The target is a methyltransferase domain-containing protein from Alphaproteobacteria: MPSHTITSHCPPCPAPGATALDLACGGGRHSFWLADHGWKVTAIDRDLSKTDRARNPAINWVEDDLECGVWPFKDKAFDLIVVVNYLHRPLFDDLCQAVKPGGTILYETFMTGNEKFGRPRSPDFLLQADELARVFSDWDINTFQQGEVSNGKIPVAVKQFISARNPKIST

The starting design is an 80-residue minibinder: MPEPVTVNSPEQLAALAERLRADGYPEAAAIFARVRESPDLVGDLRADLRILEEAGRRYGLEHSWLYRSARKRLERALAQ

Predicted starting complex, target first:
Amino acid sequence: MPSHTITSHCPPCPAPGATALDLACGGGRHSFWLADHGWKVTAIDRDLSKTDRARNPAINWVEDDLECGVWPFKDKAFDLIVVVNYLHRPLFDDLCQAVKPGGTILYETFMTGNEKFGRPRSPDFLLQADELARVFSDWDINTFQQGEVSNGKIPVAVKQFISARNPKIST
Amino acid sequence: MPEPVTVNSPEQLAALAERLRADGYPEAAAIFARVRESPDLVGDLRADLRILEEAGRRYGLEHSWLYRSARKRLERALAQ
Repeated sequence: MPSHTITSHCPPCPAPGATALDLACGGGRHSFWLADHGWKVTAIDRDLSKTDRARNPAINWVEDDLECGVWPFKDKAFDLIVVVNYLHRPLFDDLCQAVKPGGTILYETFMTGNEKFGRPRSPDFLLQADELARVFSDWDINTFQQGEVSNGKIPVAVKQFISARNPKIST
Repeated sequence: MPEPVTVNSPEQLAALAERLRADGYPEAAAIFARVRESPDLVGDLRADLRILEEAGRRYGLEHSWLYRSARKRLERALAQ
């Protein structure tokens, strides 16, 4: 199942063929959901060996290690970028450049405080308070959330989420 | 729970706008809506910014990301 935070904050697909990137897509749960909702999806992960790519072969599946190579989408931009449960701070500038003017990023991952619930526990994989809002502070922020996430009434994680629109104007 | 001084979501912004109108500040409520929703910002943007900043001081919004984003959008439009 895709994240409810992602599906409830995803903009409607603005036109047939509007492009979306599912960064560090894992098994592709968001990729399949986005494709079902009209997006032309590119999905990238370091390991696609367990991803059921045959379920939707129209998705552009890219197997690449984002942390050991050059950004694979040079001079390409997307109407929507989705990042879930992934943090590699050196990619922030590439992500900002990869969202089209007027396009949206949806970014949801673990933050400081999560270590008491489980993994991730390392500061390298945990956002600091307000971190995504600071990274996108020059963007049009649609919503920003952080804190405990619960299953029913039981807290199970500490996460941060931003929806932000690139305010730049196309040249 | 993001409580009365935090405006980080559209729902929290709608609640602030209703409070602004009830407290006698309908111009500030209208500016938040216009800055968030309009594709082009027009009119007396410097006056809009002053009204928005007064609302920010009055309701303690300096740590609210939707307030900061609205201010920056007006500042960008003023800077061209």

The site centers on a target strand running from D140 to Q145. Around it lie helical A133 and R134, loop residues D130, S137, D138, W139, P167 and I169, and R165 on another strand. Every residue named here with a number above 80 is the target's, and the rest are the binder's. The binder meets the site with N8 in a loop, P10 on helix 1, R36 on helix 2, and W65, S69, K72 and R76 along helix 4.

All structures and changes in binding described here are computed predictions, not measurements. Each variant is compared with the parent sequence, meaning the best design so far.

Is R36K+R73P+R76P expected to increase the binder's affinity for the target? No; a large decrease is expected. In the parent sequence, R36 hydrogen-bonds to the backbone of target N142, and R73 grazes D140. R76 bonds to the D138 backbone, forms a salt bridge with D140 and rests against P167. The variant has no reliable bound pose. Prolines probably disrupt helix 4, though the effects of the swaps cannot be separated.

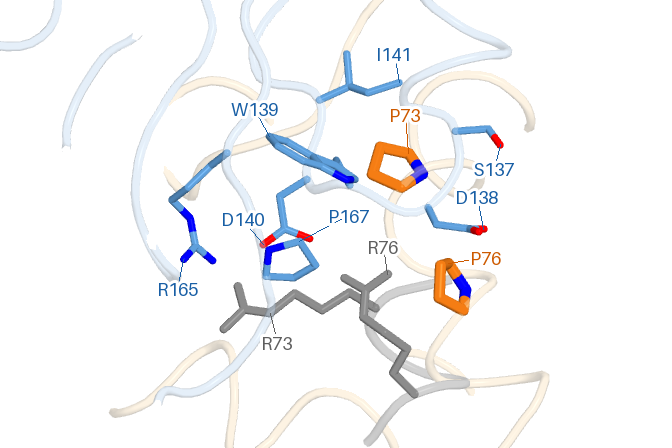
R76P and R73P overlaid on the parent pose near target D138, D140 and P167, with old side chains gray, new ones orange and target residues blue. These views use one predicted model apiece and draw its polar contacts as dashes; the description keeps to bonds found in a majority of the models.

S9T+R36K+R76Y: keep or toss, binding-wise? Toss; predicted binding worsens sharply. Binder loop residue S9 only brushes target T143, and lysine preserves the charge at position 36. Tyrosine, however, cannot reproduce the salt bridge from R76 to D140. That makes R76Y a plausible suspect, but the variant's placement is too uncertain to show new contacts.

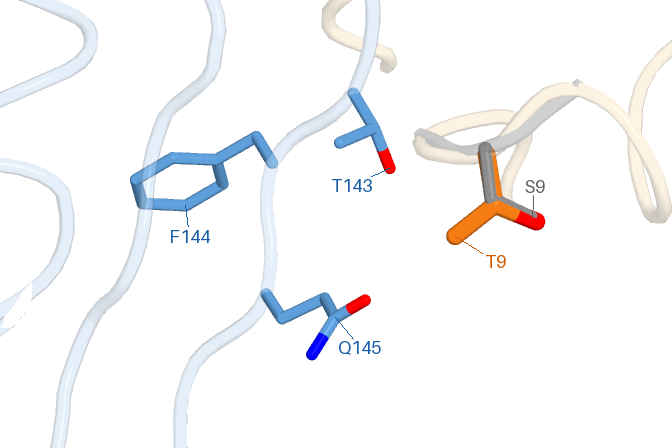
S9T overlaid on the parent pose, beside target T143, F144 and Q145.

How does N8Y+K72L+R73Q change binding? It severely erodes predicted binding. The parent's N8 lies against target F144, their backbones hydrogen-bonded, while K72 bonds to the S137 backbone and pairs with acidic D138. The swaps add bulk to the loop and strip positive charge from helix 4. Either could explain why no convincing complex emerges.

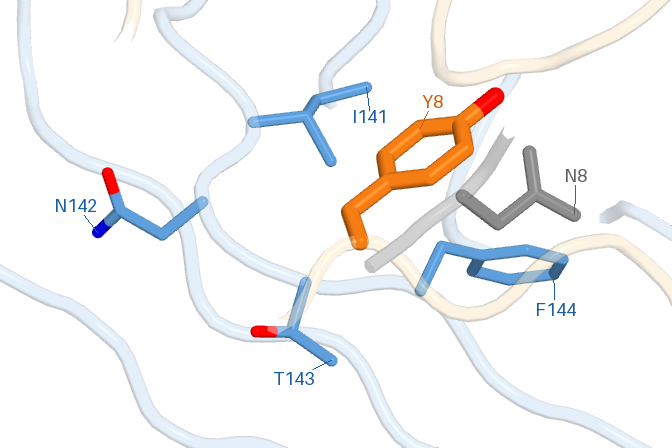
N8Y with target I141, N142, T143 and F144.

Up, down, or flat: how does R76L affect binding? Far down, by prediction, with no dependable pose. Leucine suits a helix, but its side chain can neither pair with target D140 nor donate a hydrogen bond to the D138 backbone. Because this swap comes alone, it points to the arginine's reach and charged tip as important.

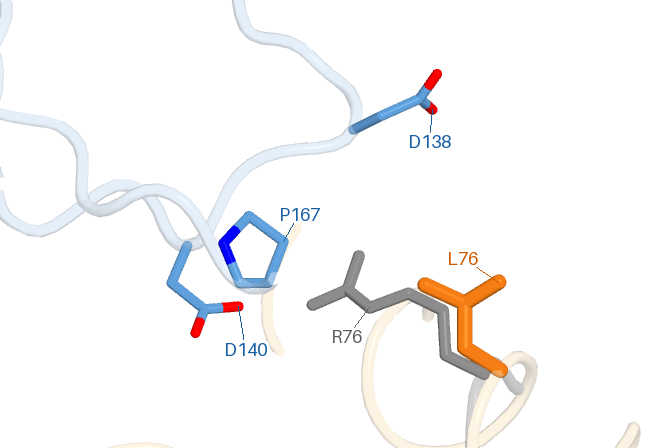
R76L superimposed on the parent pose, with target D138, D140 and P167.

Suppose someone swaps in L66F+R73G+R76H. Is that an upgrade for binding? No, a major predicted downgrade. On helix 4, L66 skims target I141, N142 and T143, and where a phenylalanine would sit is unresolved, as is the whole pose. Glycine tends to loosen helices, and histidine, shorter and mostly neutral, is probably a poor substitute for R76 opposite D140.

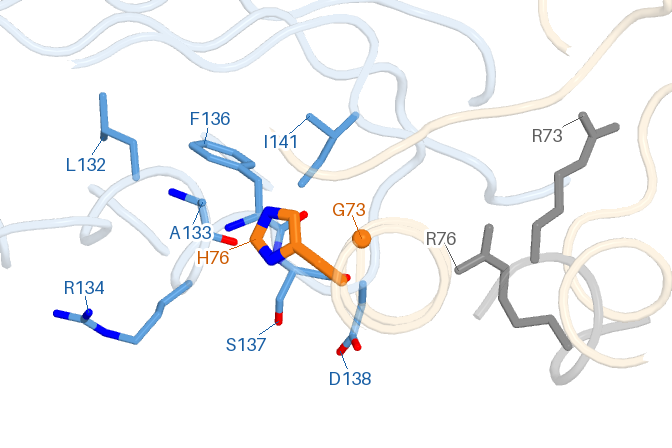
R76H and R73G overlaid on the parent pose, with target residues including S137, D138 and I141.

What would you expect if R36T were applied to the binder? Expect roughly unchanged binding. The arginine's hydrogen bond to the target N142 backbone disappears, and the short threonine makes no lasting contact in its place. That bond appears dispensable in this setting, but with no gain, the parent sequence stays as it is.

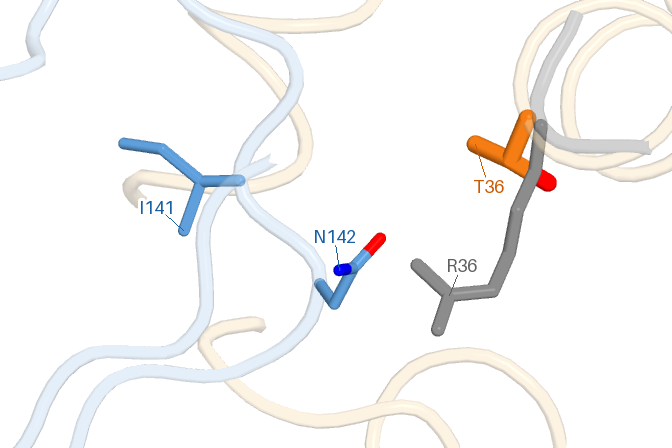
R36T beside target I141 and N142.

Is N8R expected to raise affinity? No; a steep drop is expected, and the binder can no longer be placed with confidence. N8 hydrogen-bonds to target F144 through its backbone, which arginine could do in principle. The trouble may therefore lie in how the new side chain affects loop shape or packing against F144.

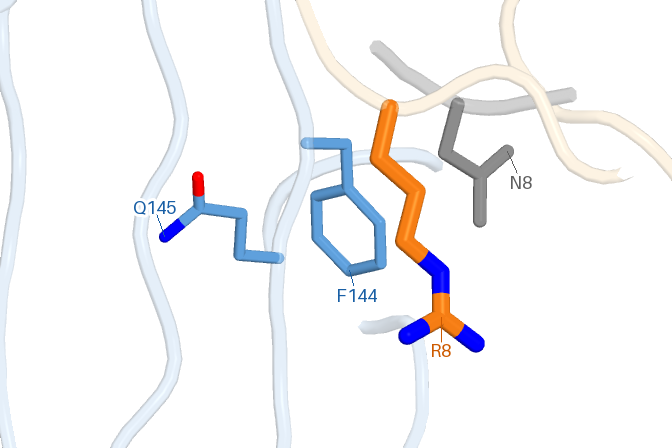
N8R with target F144 and Q145.

L66P: keep or toss? Keep; modelled binding improves, and P66 enters the parent sequence. The leucine's light touch on target I141, N142 and T143 is lost, and the binder shifts. N8 leaves F144 for target Q146, where it packs and forms backbone and side-chain hydrogen bonds, while R36 releases N142. Proline makes no stable contact itself, so the benefit may come from the repositioning.

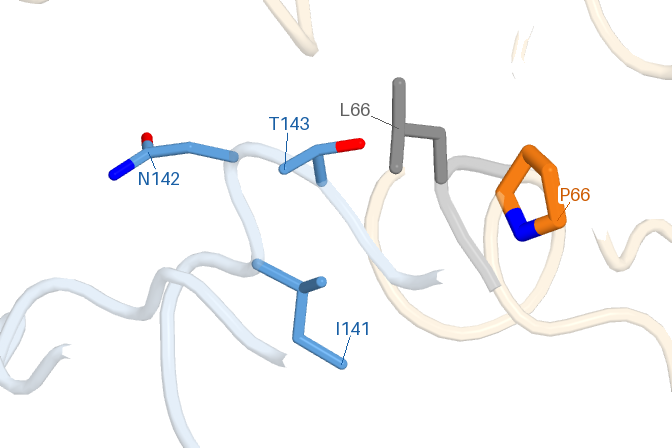
L66P beside target I141, N142 and T143.

Briefly, how does S9T change binding? It boosts predicted binding and is carried forward. Neither serine nor threonine holds a contact with the target here, so contacts do not explain the gain. The branched threonine might steady the loop beside N8. Its earlier appearance alongside R36K+R76Y shows why a swap should not be judged from a combination alone.

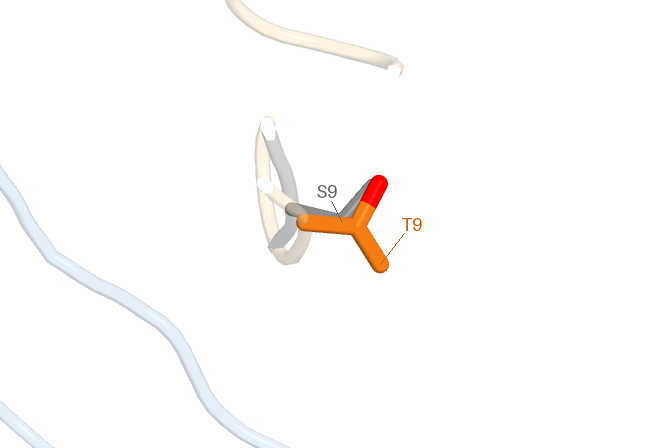
S9T, with no target residue near enough to be drawn.

Up, down, or flat: what does R36T do to binding now that the parent sequence carries S9T+L66P? Down, and by a wide computed margin. In this parent's model, R36 again bonds to the target N142 backbone, and with threonine no trustworthy pose is found. The same swap is neutral in the starting design, so this parent may lean more heavily on the arginine.

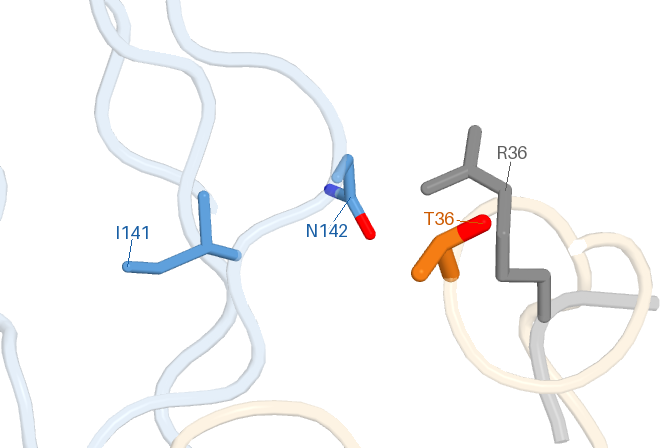
R36T near target I141 and N142.

Would swapping in N8M+R73Y+R76S be an upgrade for binding? No, it is modelled as a large downgrade, with the bound arrangement left uncertain. Tyrosine removes a positive charge that sits close to target R165, which in principle relieves repulsion. But methionine lacks the amide that N8 offers to Q146, and serine cannot maintain the salt bridge from R76 to D140. Those losses may outweigh any relief.

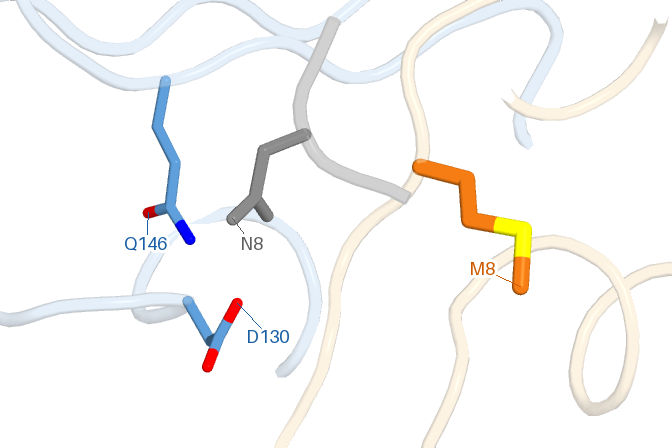
N8M overlaid on the parent pose, with target D130 and Q146.

What would you expect from applying L20M? Expect much weaker binding. L20, on binder helix 1, has no persistent contact with the target, yet the methionine variant yields no credible pose. Interface contacts offer no explanation, although altered packing within the binder is one possibility.

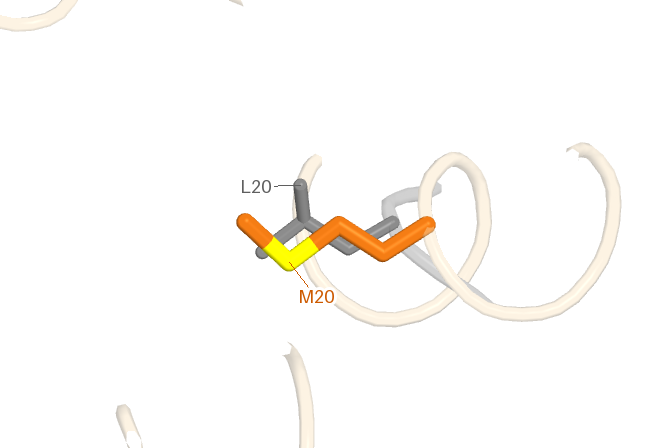
L20M superimposed on the parent pose, with no target residue within drawing range.

Is K72W expected to strengthen binding? No; a large loss is expected. K72 forms a salt bridge with D138 in the target loop, and the variant has no well-defined position on the target. A bulky, neutral ring probably fits poorly where a flexible, positive side chain meets an acidic one.

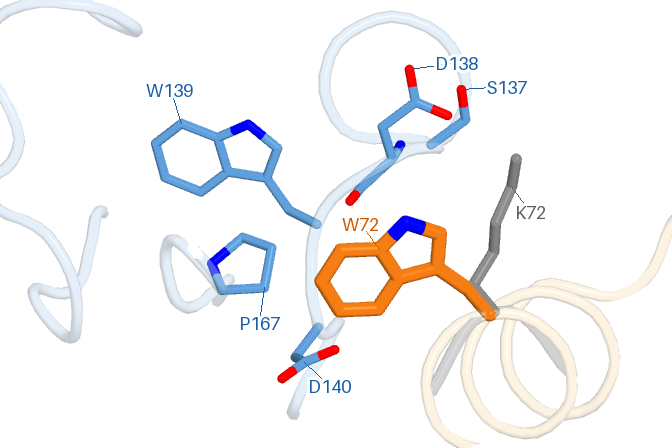
K72W overlaid on the parent pose, near target S137, D138, W139 and D140.

S69P: keep or toss, as far as binding goes? Toss; computed binding becomes far worse. The small S69 side chain hydrogen-bonds to the backbone of target I141. Proline has no hydroxyl for that bond and may also bend helix 4, and either effect could account for the lack of a reliable pose.

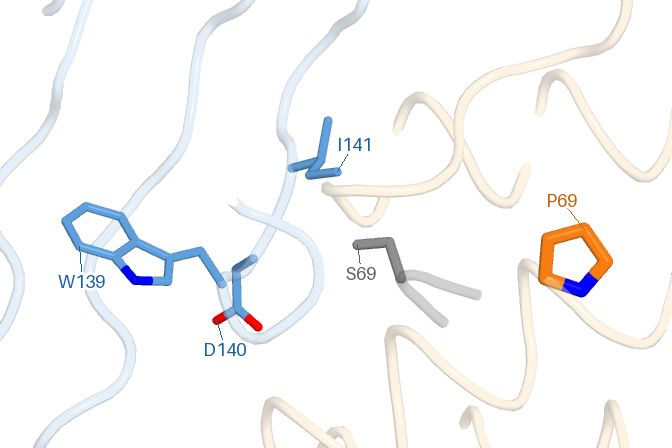
S69P placed on the parent pose, beside target W139, D140 and I141.

In short, how does L20M+R36T+P66L change binding? It boosts predicted binding, and all three swaps join the parent sequence. The binder shifts again, and the restored L66 nestles against target I141 and N142. N8 returns from Q146 to F144, and P10 regains its packing against T143. T36 gives up the N142 bond and only grazes I141, while M20 makes no regular contact. L20M and R36T each fare badly alone in the previous parent, so their effects seem to depend on position 66 or on each other. No single swap can take the credit.

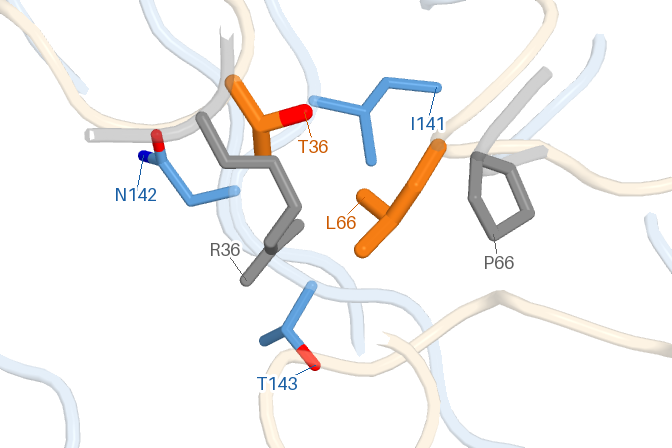
P66L and R36T with target I141, N142 and T143.

Up, down, or flat: where does N8S take binding? Far down, in the prediction. Serine retains both the backbone hydrogen bond and the packing with target F144, so the contacts do not account for the drop. Asparagine may favor a loop shape that the other side chains tried here support less well.

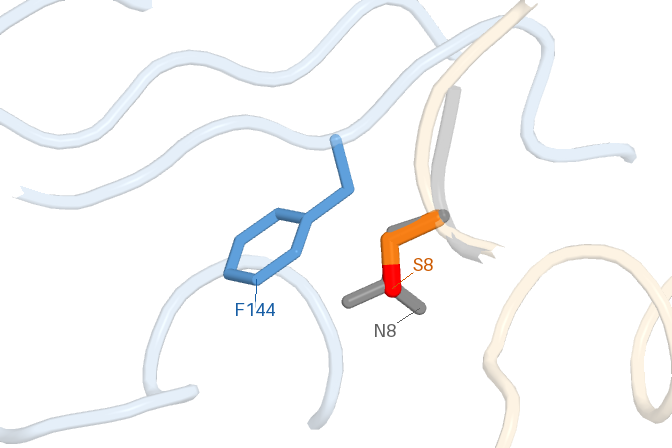
N8S beside target F144.

Suppose W65L+K72R+R76P is swapped in. Is that an upgrade? No, predicted binding takes a severe downgrade, with no clear pose. W65 hydrogen-bonds to target D130 and spreads across D130, A133, R134, I141 and F144. Leucine is smaller and has no side-chain donor. Arginine preserves the charge at position 72, but proline removes the R76 salt bridge and may distort the helix. Since replacing R76 alone is already damaging, the cost of W65L remains unknown.

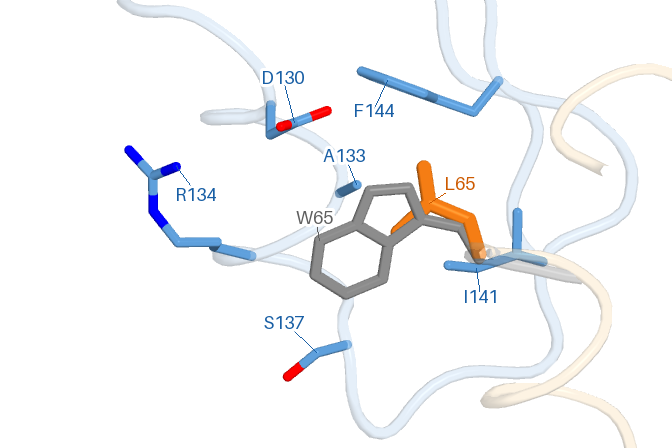
W65L overlaid on the parent pose, with target D130, A133, R134, I141 and F144.

The best design overall differs from the start by S9T+L20M+R36T and is predicted to bind far better, with a confidently modelled interface: MPEPVTVNTPEQLAALAERMRADGYPEAAAIFARVTESPDLVGDLRADLRILEEAGRRYGLEHSWLYRSARKRLERALAQ

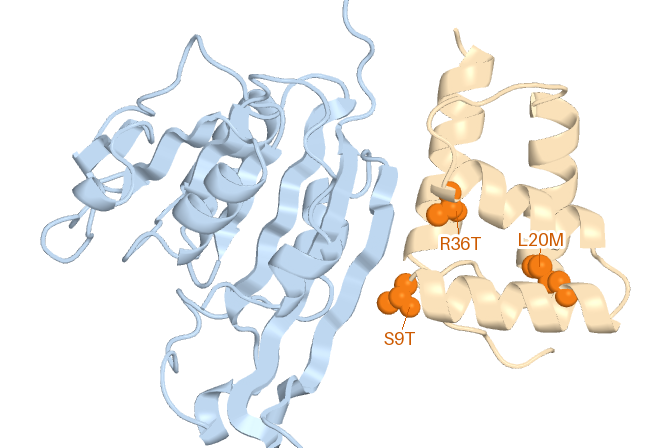
The whole final complex, with the target pale blue, the binder pale orange and the side chains that differ from the start as orange spheres.

Against this target, the predictions favor a helix that offers hydrogen bonds to exposed backbone and positive charge to acidic side chains. Binder R76 pairs with target D140, bonds to the D138 backbone and rests on P167. K72 pairs with D138 and bonds to the S137 backbone, while the small hydroxyl of S69 reaches the backbones of W139 and I141. Single swaps support keeping each of these. The broad ring of W65 covers the patch around A133 and F144, and R73 forms a salt bridge with D140 despite nearby R165, though neither is varied alone.

Away from that helix, the predictions favor asparagine at binder position 8 against target F144, with threonine beside it at position 9 and P10 lying on T143. M20 and T36 are best taken together with L66, whose nonpolar side chain packs against I141 and N142. The changes to avoid are neutral replacements for K72 or R76, proline in place of S69, and arginine or serine in place of N8. Swaps at positions 20, 36 and 66 need judging afresh in each parent sequence, because their predicted value depends on what accompanies them.